Mutating a nanobody against a Liquorilactobacillus RNA binding protein

A glutamine in a loop of the target, an RNA binding protein from Liquorilactobacillus, drew hydrogen bonds from both CDR1 and CDR3 of the starting nanobody. Around it lay nonpolar side chains and a helix bearing charged ones. All structures and binding changes described here came from a computational model, and none was measured.

Target sequence: MQSEAVYQHFRSAEAPLIAEFSDLINQAADEYRPILTRFLDPRERFIIQSLLPSDSTVKFACWGVTEHAERQRGIFYPAYFVPQKSDFELALLQIHYPLKFAQLKHSQILGTILGNGLQRSVIGDIITDEQQWQVIVDQNIAVYLLDQIERIGRTKVKFEAVSLDQVLSPKIDWERLDISVLSWRLDAILAAVFHFSRKKAKELLAADKVQLNWMPLMRPDIQLKLQDILSIRGYGRFKIIETTGISKRGRIHLQVDVLRK

Starting nanobody: QVQLVESGGGLVQPGGSLRLSCAASGFNVRFYYISWVRQAPGEGFEWVSSITYQGRIIDGDSAKGRFTTSRDDAKNTLYLQMSNLQPEDTGVYYCATNYSGSPTMDYDSWGQGTQVTVSS

Here is the predicted structure of the unmutated complex.
Amino acid sequence: MQSEAVYQHFRSAEAPLIAEFSDLINQAADEYRPILTRFLDPRERFIIQSLLPSDSTVKFACWGVTEHAERQRGIFYPAYFVPQKSDFELALLQIHYPLKFAQLKHSQILGTILGNGLQRSVIGDIITDEQQWQVIVDQNIAVYLLDQIERIGRTKVKFEAVSLDQVLSPKIDWERLDISVLSWRLDAILAAVFHFSRKKAKELLAADKVQLNWMPLMRPDIQLKLQDILSIRGYGRFKIIETTGISKRGRIHLQVDVLRK
Amino acid sequence: QVQLVESGGGLVQPGGSLRLSCAASGFNVRFYYISWVRQAPGEGFEWVSSITYQGRIIDGDSAKGRFTTSRDDAKNTLYLQMSNLQPEDTGVYYCATNYSGSPTMDYDSWGQGTQVTVSS
Repeated sequence: MQSEAVYQHFRSAEAPLIAEFSDLINQAADEYRPILTRFLDPRERFIIQSLLPSDSTVKFACWGVTEHAERQRGIFYPAYFVPQKSDFELALLQIHYPLKFAQLKHSQILGTILGNGLQRSVIGDIITDEQQWQVIVDQNIAVYLLDQIERIGRTKVKFEAVSLDQVLSPKIDWERLDISVLSWRLDAILAAVFHFSRKKAKELLAADKVQLNWMPLMRPDIQLKLQDILSIRGYGRFKIIETTGISKRGRIHLQVDVLRK
Repeated sequence: QVQLVESGGGLVQPGGSLRLSCAASGFNVRFYYISWVRQAPGEGFEWVSSITYQGRIIDGDSAKGRFTTSRDDAKNTLYLQMSNLQPEDTGVYYCATNYSGSPTMDYDSWGQGTQVTVSS
């Protein structure tokens, strides 16, 4: 009954995902112990928040090593448990390569790892400071990677497990922006954030280039709310932080955080 | 490249049993989310069961109590043991996966399928 009502709020294609998370939550409750997940994307973490009511006896924490990590491992746990960094079973791999003679790309690194028989679900974020490269993985997978990969493209490489304290600081250029809009409509806010017409915003939606909370949307009239995150292919991402006021003419003043392409 | 080949289908009487196999190549089944999916004649796809890379088995409603998913890492093969089969279990059974590793039905790699027919 309750699981059927939950499925009505999600895509039918997400049924196996809902079943997985429900089983993990029940296992944590029934066995009264922490249960570690695979790497979760932001949509999966959003779904988990929807499955755990505020009064749940099962708690949820996630971590991906870096601030704003996109891929994170989670722990469902009873209240007695206090998650520590080691409980997430993450490994940080440094990629050694001839920096002066070669450049690596995110797509090459990911493609090489996947080409060694691994799926994206065992891989966390690929991190760079524009010269050095690191990858976060399931701790149990790290041993496999250290032994298997000797080249990325034409570049000879060596993977080394390093302390999590040696994680690179990703380049993140979030910008606080103040905007003024007449309504909470998606197309109006999108247009205000990126300084283009509402016609352009509607074109991006129709071209399947817009996601709300990592779910594709095509409707320009969706009402946004605080903490909503929009991703726009080719332009960037923004999060609605707070309302800062309403003008005498009824315009809504918003603060947003924007990550431009 | 990711390749999946199902086998083990056939004709069976109601109440009977079958064991389906999904032979994988181009990847290691122990590192993949892989699903069993079926399609009855004239119907859409129905999710049957999945296994995650950690070995967790997640069953759909049709599989609970009757079907058992398992994995043999050494043979790089996924299995579906089906018991107490009924006519409504008739259809083509596929194994499927995706590059993302999300256990959703948004599969991008499919096997050819194996026919299961349950009739008296």

Residues are numbered sequentially along each chain, without an antibody scheme, which makes that glutamine the target's Gln119. Each variant was built on, and compared with, the best design so far, called the template. Mutations were carried forward only where stated.

1. In our computational screen, phenylalanine in place of Arg30 in CDR1 was predicted to weaken binding greatly. The arginine had only grazed the target's Tyr144, yet the variant could not be placed on the target with confidence. So faint a contact did not explain the loss.

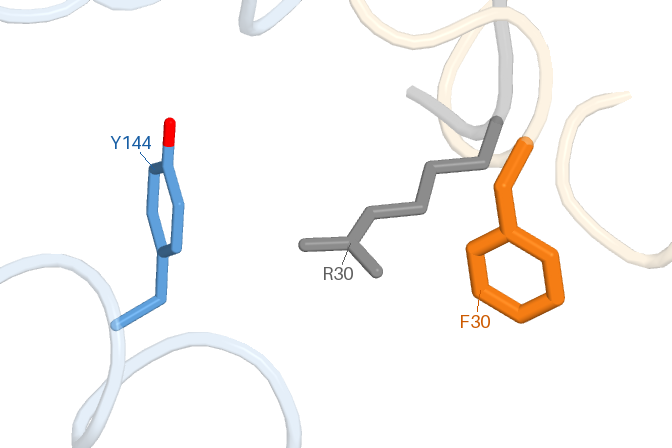
Phenylalanine in place of Arg30 near the target's Tyr144, with the old side chain gray, the new one orange and target residues blue. These views use one predicted model apiece and draw its polar contacts as dashes; the text counts only contacts that most of the models share.

2. With isoleucine in place of Asn28 and tryptophan in place of Tyr32, both in CDR1, predicted binding rose. Asn28 had merely brushed the target, whereas Ile28 lay against the target's Tyr144 and formed a main-chain hydrogen bond with its Gly117. Trp32 still rested on the target's Leu118 and Gln119, but its hydrogen bond went to the backbone of Gly117 instead of Leu118. A snugger fit along this loop may have helped, though neither mutation could be credited alone. This variant became the template.

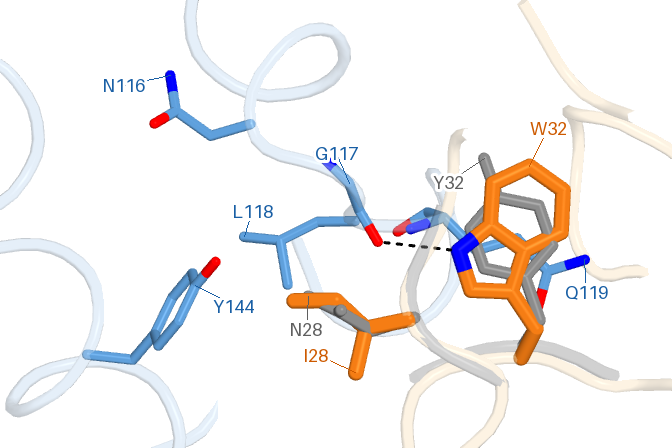
Isoleucine in place of Asn28 and tryptophan in place of Tyr32, beside target residues Asn116 to Gln119 and Tyr144.

3. Modelled binding with phenylalanine in place of Met105 in CDR3 worsened. The methionine had touched the target's Ala13 and Pro16 and shared a backbone hydrogen bond with Ala13. The phenylalanine met the target's Ser12 and Ala13, without that bond or the proline contact, and the binder's Ser100 lost its backbone bond to the target's Ser121. A rigid ring probably fitted less well than a flexible chain.

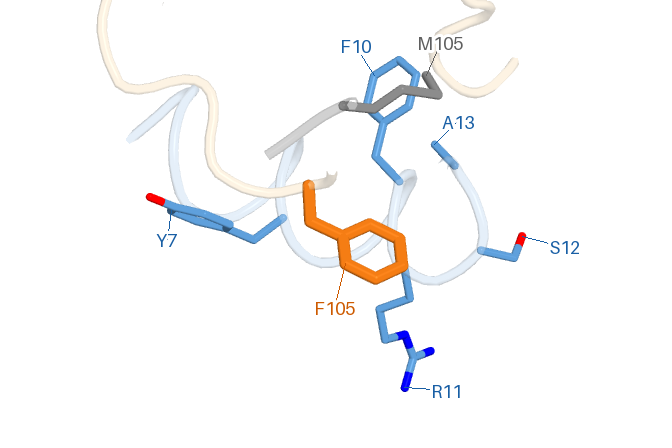
Phenylalanine in place of Met105 near the target's Arg11, Ser12 and Ala13, with the old binder laid onto the new pose.

4. Our model suggested that tyrosine in place of Ile57 in CDR2 had little effect on recognition of the target. The isoleucine had only skimmed the target's Asp23, and the tyrosine found no lasting partner. Contacts lost by the binder's Ile28 and Phe31 were perhaps offset by gains at its Trp32, Trp47 and Thr52.

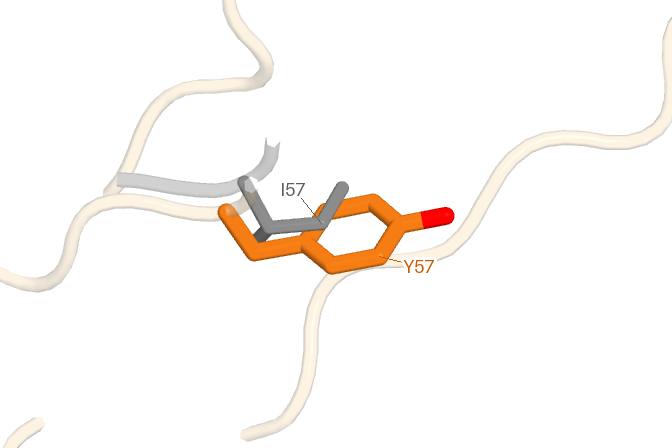
Tyrosine in place of Ile57, with no target residue close enough to be drawn.

5. For the binder carrying leucine in place of both Tyr53 in CDR2 and Asn98 in CDR3, predicted association was disfavored relative to the template. Tyr53 had leaned on the target's Arg38 and Val122 and hydrogen-bonded to its Arg73 and Asp138; Leu53 kept only Val122. Leu98 preserved the bond to the target's Gln119, which used the binder's backbone. The missing tyrosine was the likelier cause, but this pair could not establish that.

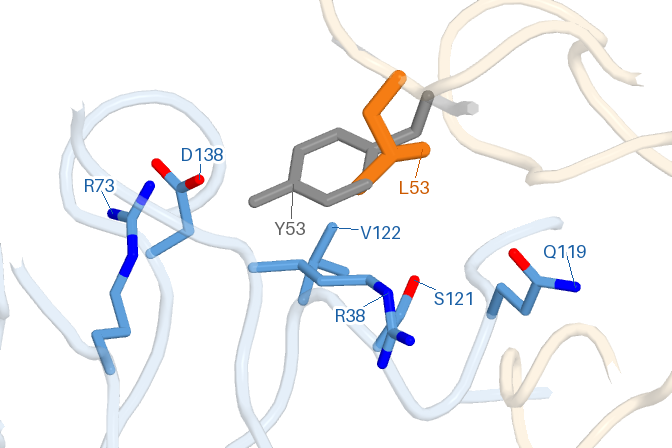
Leucine in place of Tyr53, with the target's Arg38, Arg73, Val122 and Asp138.

6. Once leucine was put in place of Pro103 in CDR3, the binder was expected to grip about as tightly as the template. The proline had nestled against the target's Leu17 and Arg38, with a backbone hydrogen bond to Leu17, while the leucine lay against the target's Pro16 and Glu20. The binder's Tyr33 gained hydrogen bonds to the target's Glu20 and Arg38, which may have compensated.

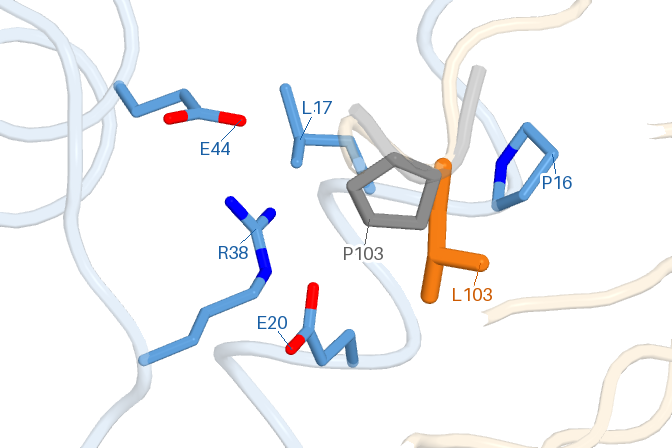
Leucine in place of Pro103, with the target's Pro16, Leu17, Glu20 and Arg38.

7. In the screen, tryptophan in place of Ser100 in CDR3 was predicted to strengthen binding. The serine's backbone bond to the target's Ser121 gave way to contact between the large indole ring and the target's Gln211. Next door, the binder's Tyr99 traded a backbone bond with the target's Arg120 for packing against its Leu114 and Arg233, and the binder's Tyr53 reached the target's Ile141. The added buried surface apparently outweighed the lost bonds. This variant became the template.

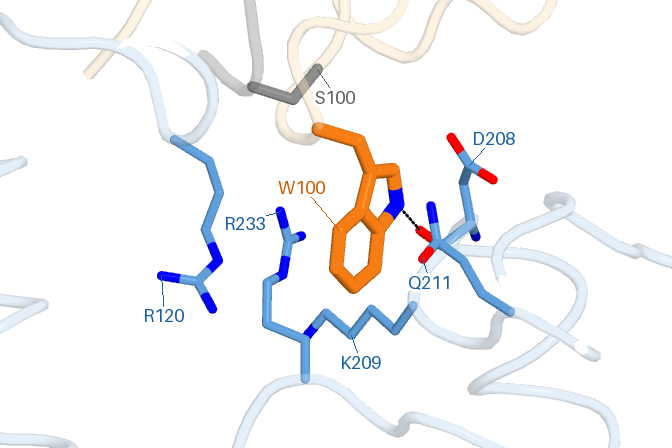
Tryptophan in place of Ser100, with the target's Arg120, Asp208, Gln211 and Arg233.

8. With glycine in place of Tyr33 in CDR1, binding dropped sharply, per the model. No reliable arrangement of the complex emerged. Tyr33 had bonded to the target's Gln119 through its backbone, which glycine also has, so the contact alone did not explain the result.

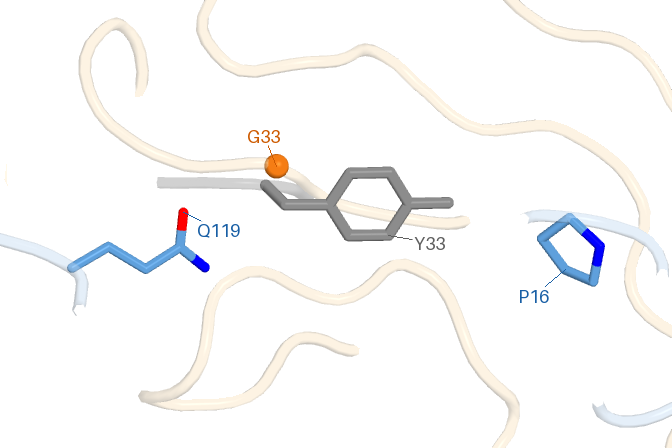
Glycine in place of Tyr33, with the target's Pro16 and Gln119.

9. Computed binding with leucine in place of Gln54 in CDR2 improved. The glutamine had hydrogen-bonded to the backbone of the target's Arg38, whereas the leucine settled against Thr37 and Arg38. Threonine and arginine both offer nonpolar carbon, and covering it was plausibly worth more than a hydrogen bond that water could also supply. This variant became the template.

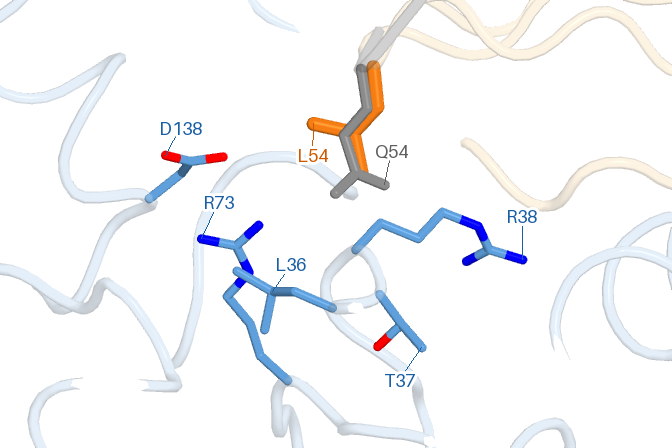
Leucine in place of Gln54, with the target's Leu36, Thr37 and Arg38.

10. Our model suggested that glycine in place of Tyr33, now on the Leu54 template, severely hindered recognition. Again the binder had no trustworthy position on the target, so the fate of the backbone bond to the target's Gln119 could not be read.

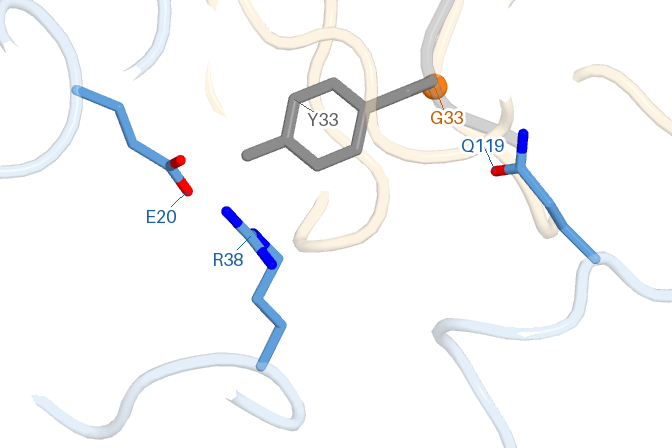
Glycine in place of Tyr33 near the target's Glu20, Arg38 and Gln119, with the variant laid onto the earlier design's pose.

11. For the binder carrying leucine in place of Pro103, modelled association was less favorable than for the current template. The leucine touched the target's Leu17 and Glu20 but gave up the backbone bond and the Arg38 contact. The binder's Tyr99, Trp100 and Asp106 also let go of the target's Arg233, Gln211 and Pro216, respectively. Proline may have braced CDR3 for these contacts, which would explain why it mattered less before Trp100 arrived.

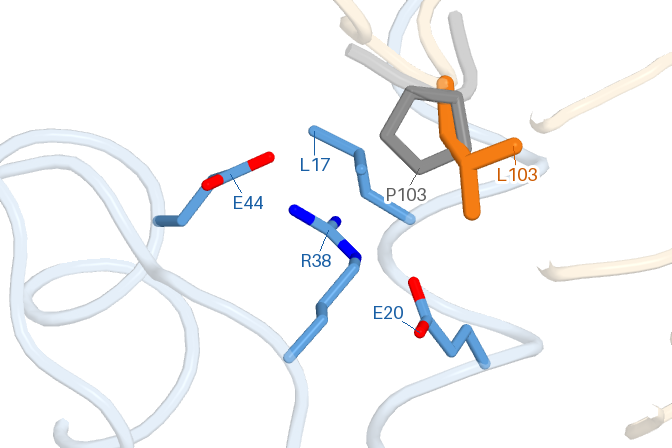
Leucine in place of Pro103, with the target's Leu17, Glu20 and Arg38.

12. Once serine was put in place of Trp100 and leucine in place of Pro103, the predicted grip was looser than the template's. Ser100 lost the target's Gln211 and made only glancing contacts, while Leu103 lay along the target's Pro16, Leu17 and Glu20 without the backbone bond. The binder's Tyr99 regained its bond to the target's Arg120 but left Arg233. Since Leu103 alone had also fared worse, the serine's share was unclear.

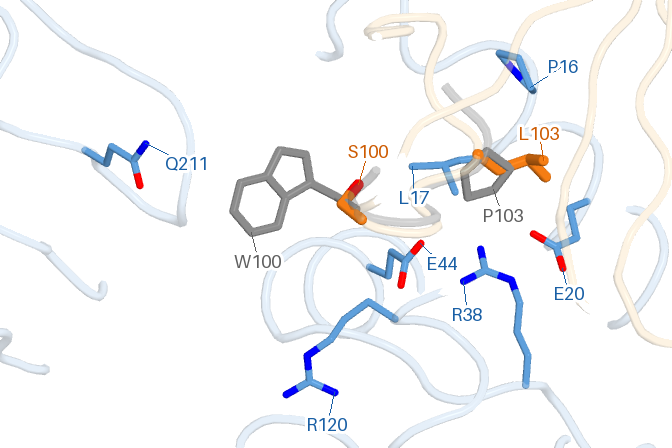
Serine in place of Trp100 and leucine in place of Pro103, with the target's Pro16, Leu17, Glu20, Arg120 and Gln211.

13. In the screen, tryptophan in place of Ile28 together with lysine in place of Tyr33 was predicted to weaken binding drastically. The original residues had held the target's Gly117, Tyr144 and Gln119, but the variant yielded no dependable complex. Extra bulk at one position or new charge at the other could have been responsible.

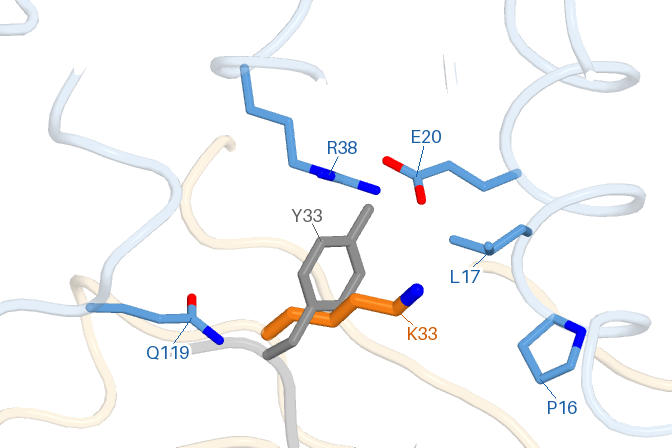
Lysine in place of Tyr33, with the target's Glu20, Arg38 and Gln119.

14. With glycine in place of Tyr33 and leucine in place of Pro103, binding held about steady, per the model. Gly33 kept the backbone bond to the target's Gln119, and Leu103 only brushed the target's Pro16, Leu17, Glu20 and Arg38. Each mutation alone had been unfavorable on this template, so their effects did not add. Removing the ring perhaps made room for the leucine, but the contacts did not account for the recovery.

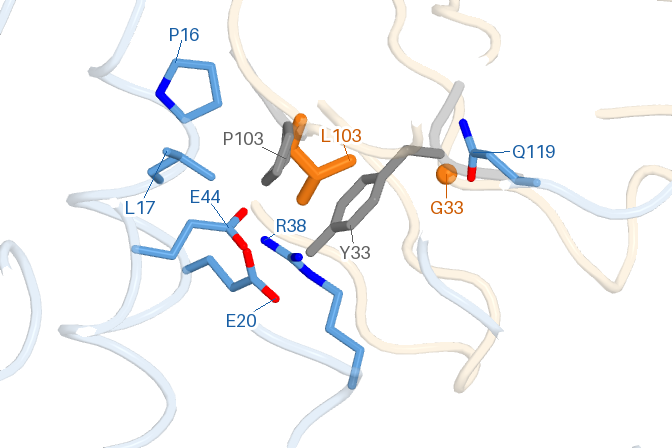
Glycine in place of Tyr33 and leucine in place of Pro103, with the target's Pro16, Leu17, Glu20, Arg38 and Gln119.

15. Predicted binding with glycine in place of Tyr33 and serine in place of Trp100 worsened greatly. The model found no convincing placement in which to trace the former contacts with the target's Gln119 and Gln211. Gly33 alone had behaved likewise, so this variant said little about position 100.

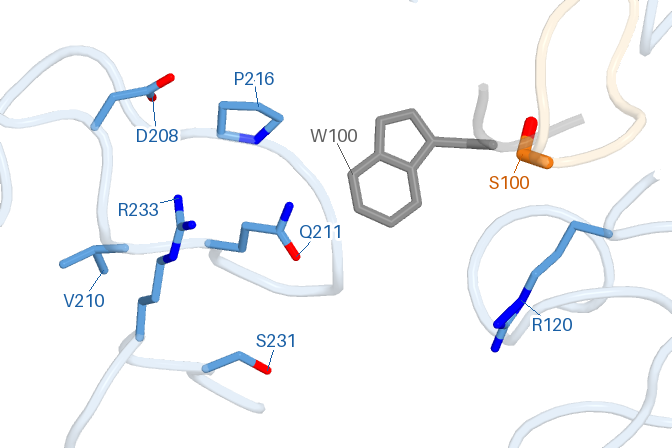
Serine in place of Trp100, with the target's Arg120, Gln211, Pro216 and Arg233.

16. Our model suggested that arginine in place of Trp32 strongly hindered recognition. The arginine still touched the target's Gln119 but lost Leu118 and the hydrogen bond to Gly117. In CDR3, the binder's Tyr99, Trp100 and Met105 slipped from the target's Arg233, Gln211 and Pro16, respectively. A flexible, charged chain was probably a poor cover for the leucine, which both tyrosine and tryptophan had covered.

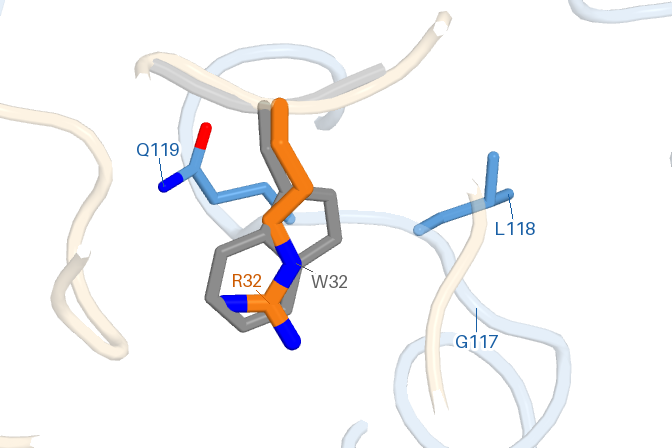
Arginine in place of Trp32, with the target's Gly117, Leu118 and Gln119.

17. For the binder carrying leucine in place of Tyr53, this time alone, computed association was heavily disfavored relative to the template. The leucine touched the target's Arg38, Ser121 and Val122 but lost Ile141 and the hydrogen bond to Asp138. The binder's Leu54 and Pro103 lost contacts too, and a new salt bridge from its Arg56 to the target's Asp23 did not make up the difference. Tyrosine's reach and hydroxyl both seemed to matter.

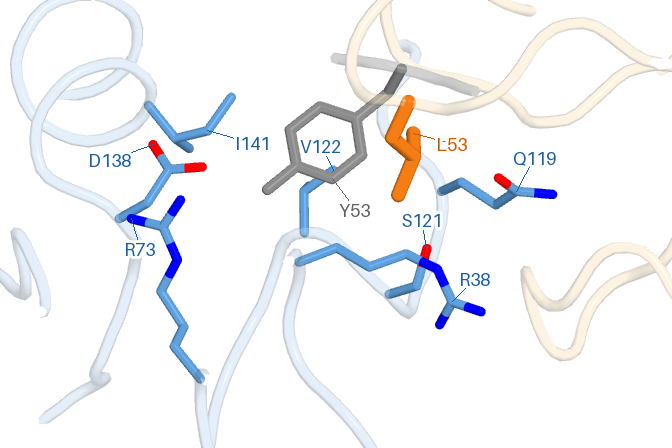
Leucine in place of Tyr53, with the target's Arg38, Ser121, Val122, Asp138 and Ile141.

The best design overall was variant 9, carrying Ile28, Trp32, Leu54 and Trp100. It was predicted to bind far better than the starting nanobody, and its interface was modelled with confidence.

Final nanobody: QVQLVESGGGLVQPGGSLRLSCAASGFIVRFWYISWVRQAPGEGFEWVSSITYLGRIIDGDSAKGRFTTSRDDAKNTLYLQMSNLQPEDTGVYYCATNYWGSPTMDYDSWGQGTQVTVSS

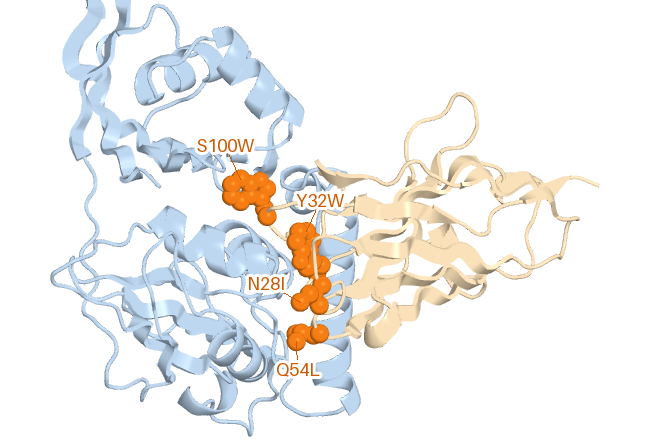
The whole final complex, with the target pale blue, the binder pale orange and the side chains that differ from the start as orange spheres.

The predictions favored a binder that met the target's Gly117 to Gln119 loop with both hydrogen bonds and nonpolar surface. Ile28, Phe31 and Trp32 of the binder covered that loop and the target's nearby Ile141 and Tyr144, while the binder's Tyr33, Thr97 and Asn98 bonded to Gln119. In CDR2, the model preferred tyrosine at 53, reaching the target's Asp138, and nonpolar leucine at 54, against its Thr37 and Arg38. In CDR3, it preferred a large aromatic at 100, by the target's Gln211, with proline at 103 and flexible methionine at 105 against the target's stretch from Ala13 to Leu17. The binder's Asp106 kept a salt bridge to the target's Arg11, though its worth was never tested.

The predictions argued against arginine at binder position 32, leucine at 53 and phenylalanine at 30 or 105. Glycine at 33 was tolerated only alongside leucine at 103, and that pair brought no gain. Added hydrophobic surface was therefore favored selectively, where it found a target surface to cover and left the bonds to Gln119 and Asp138 intact.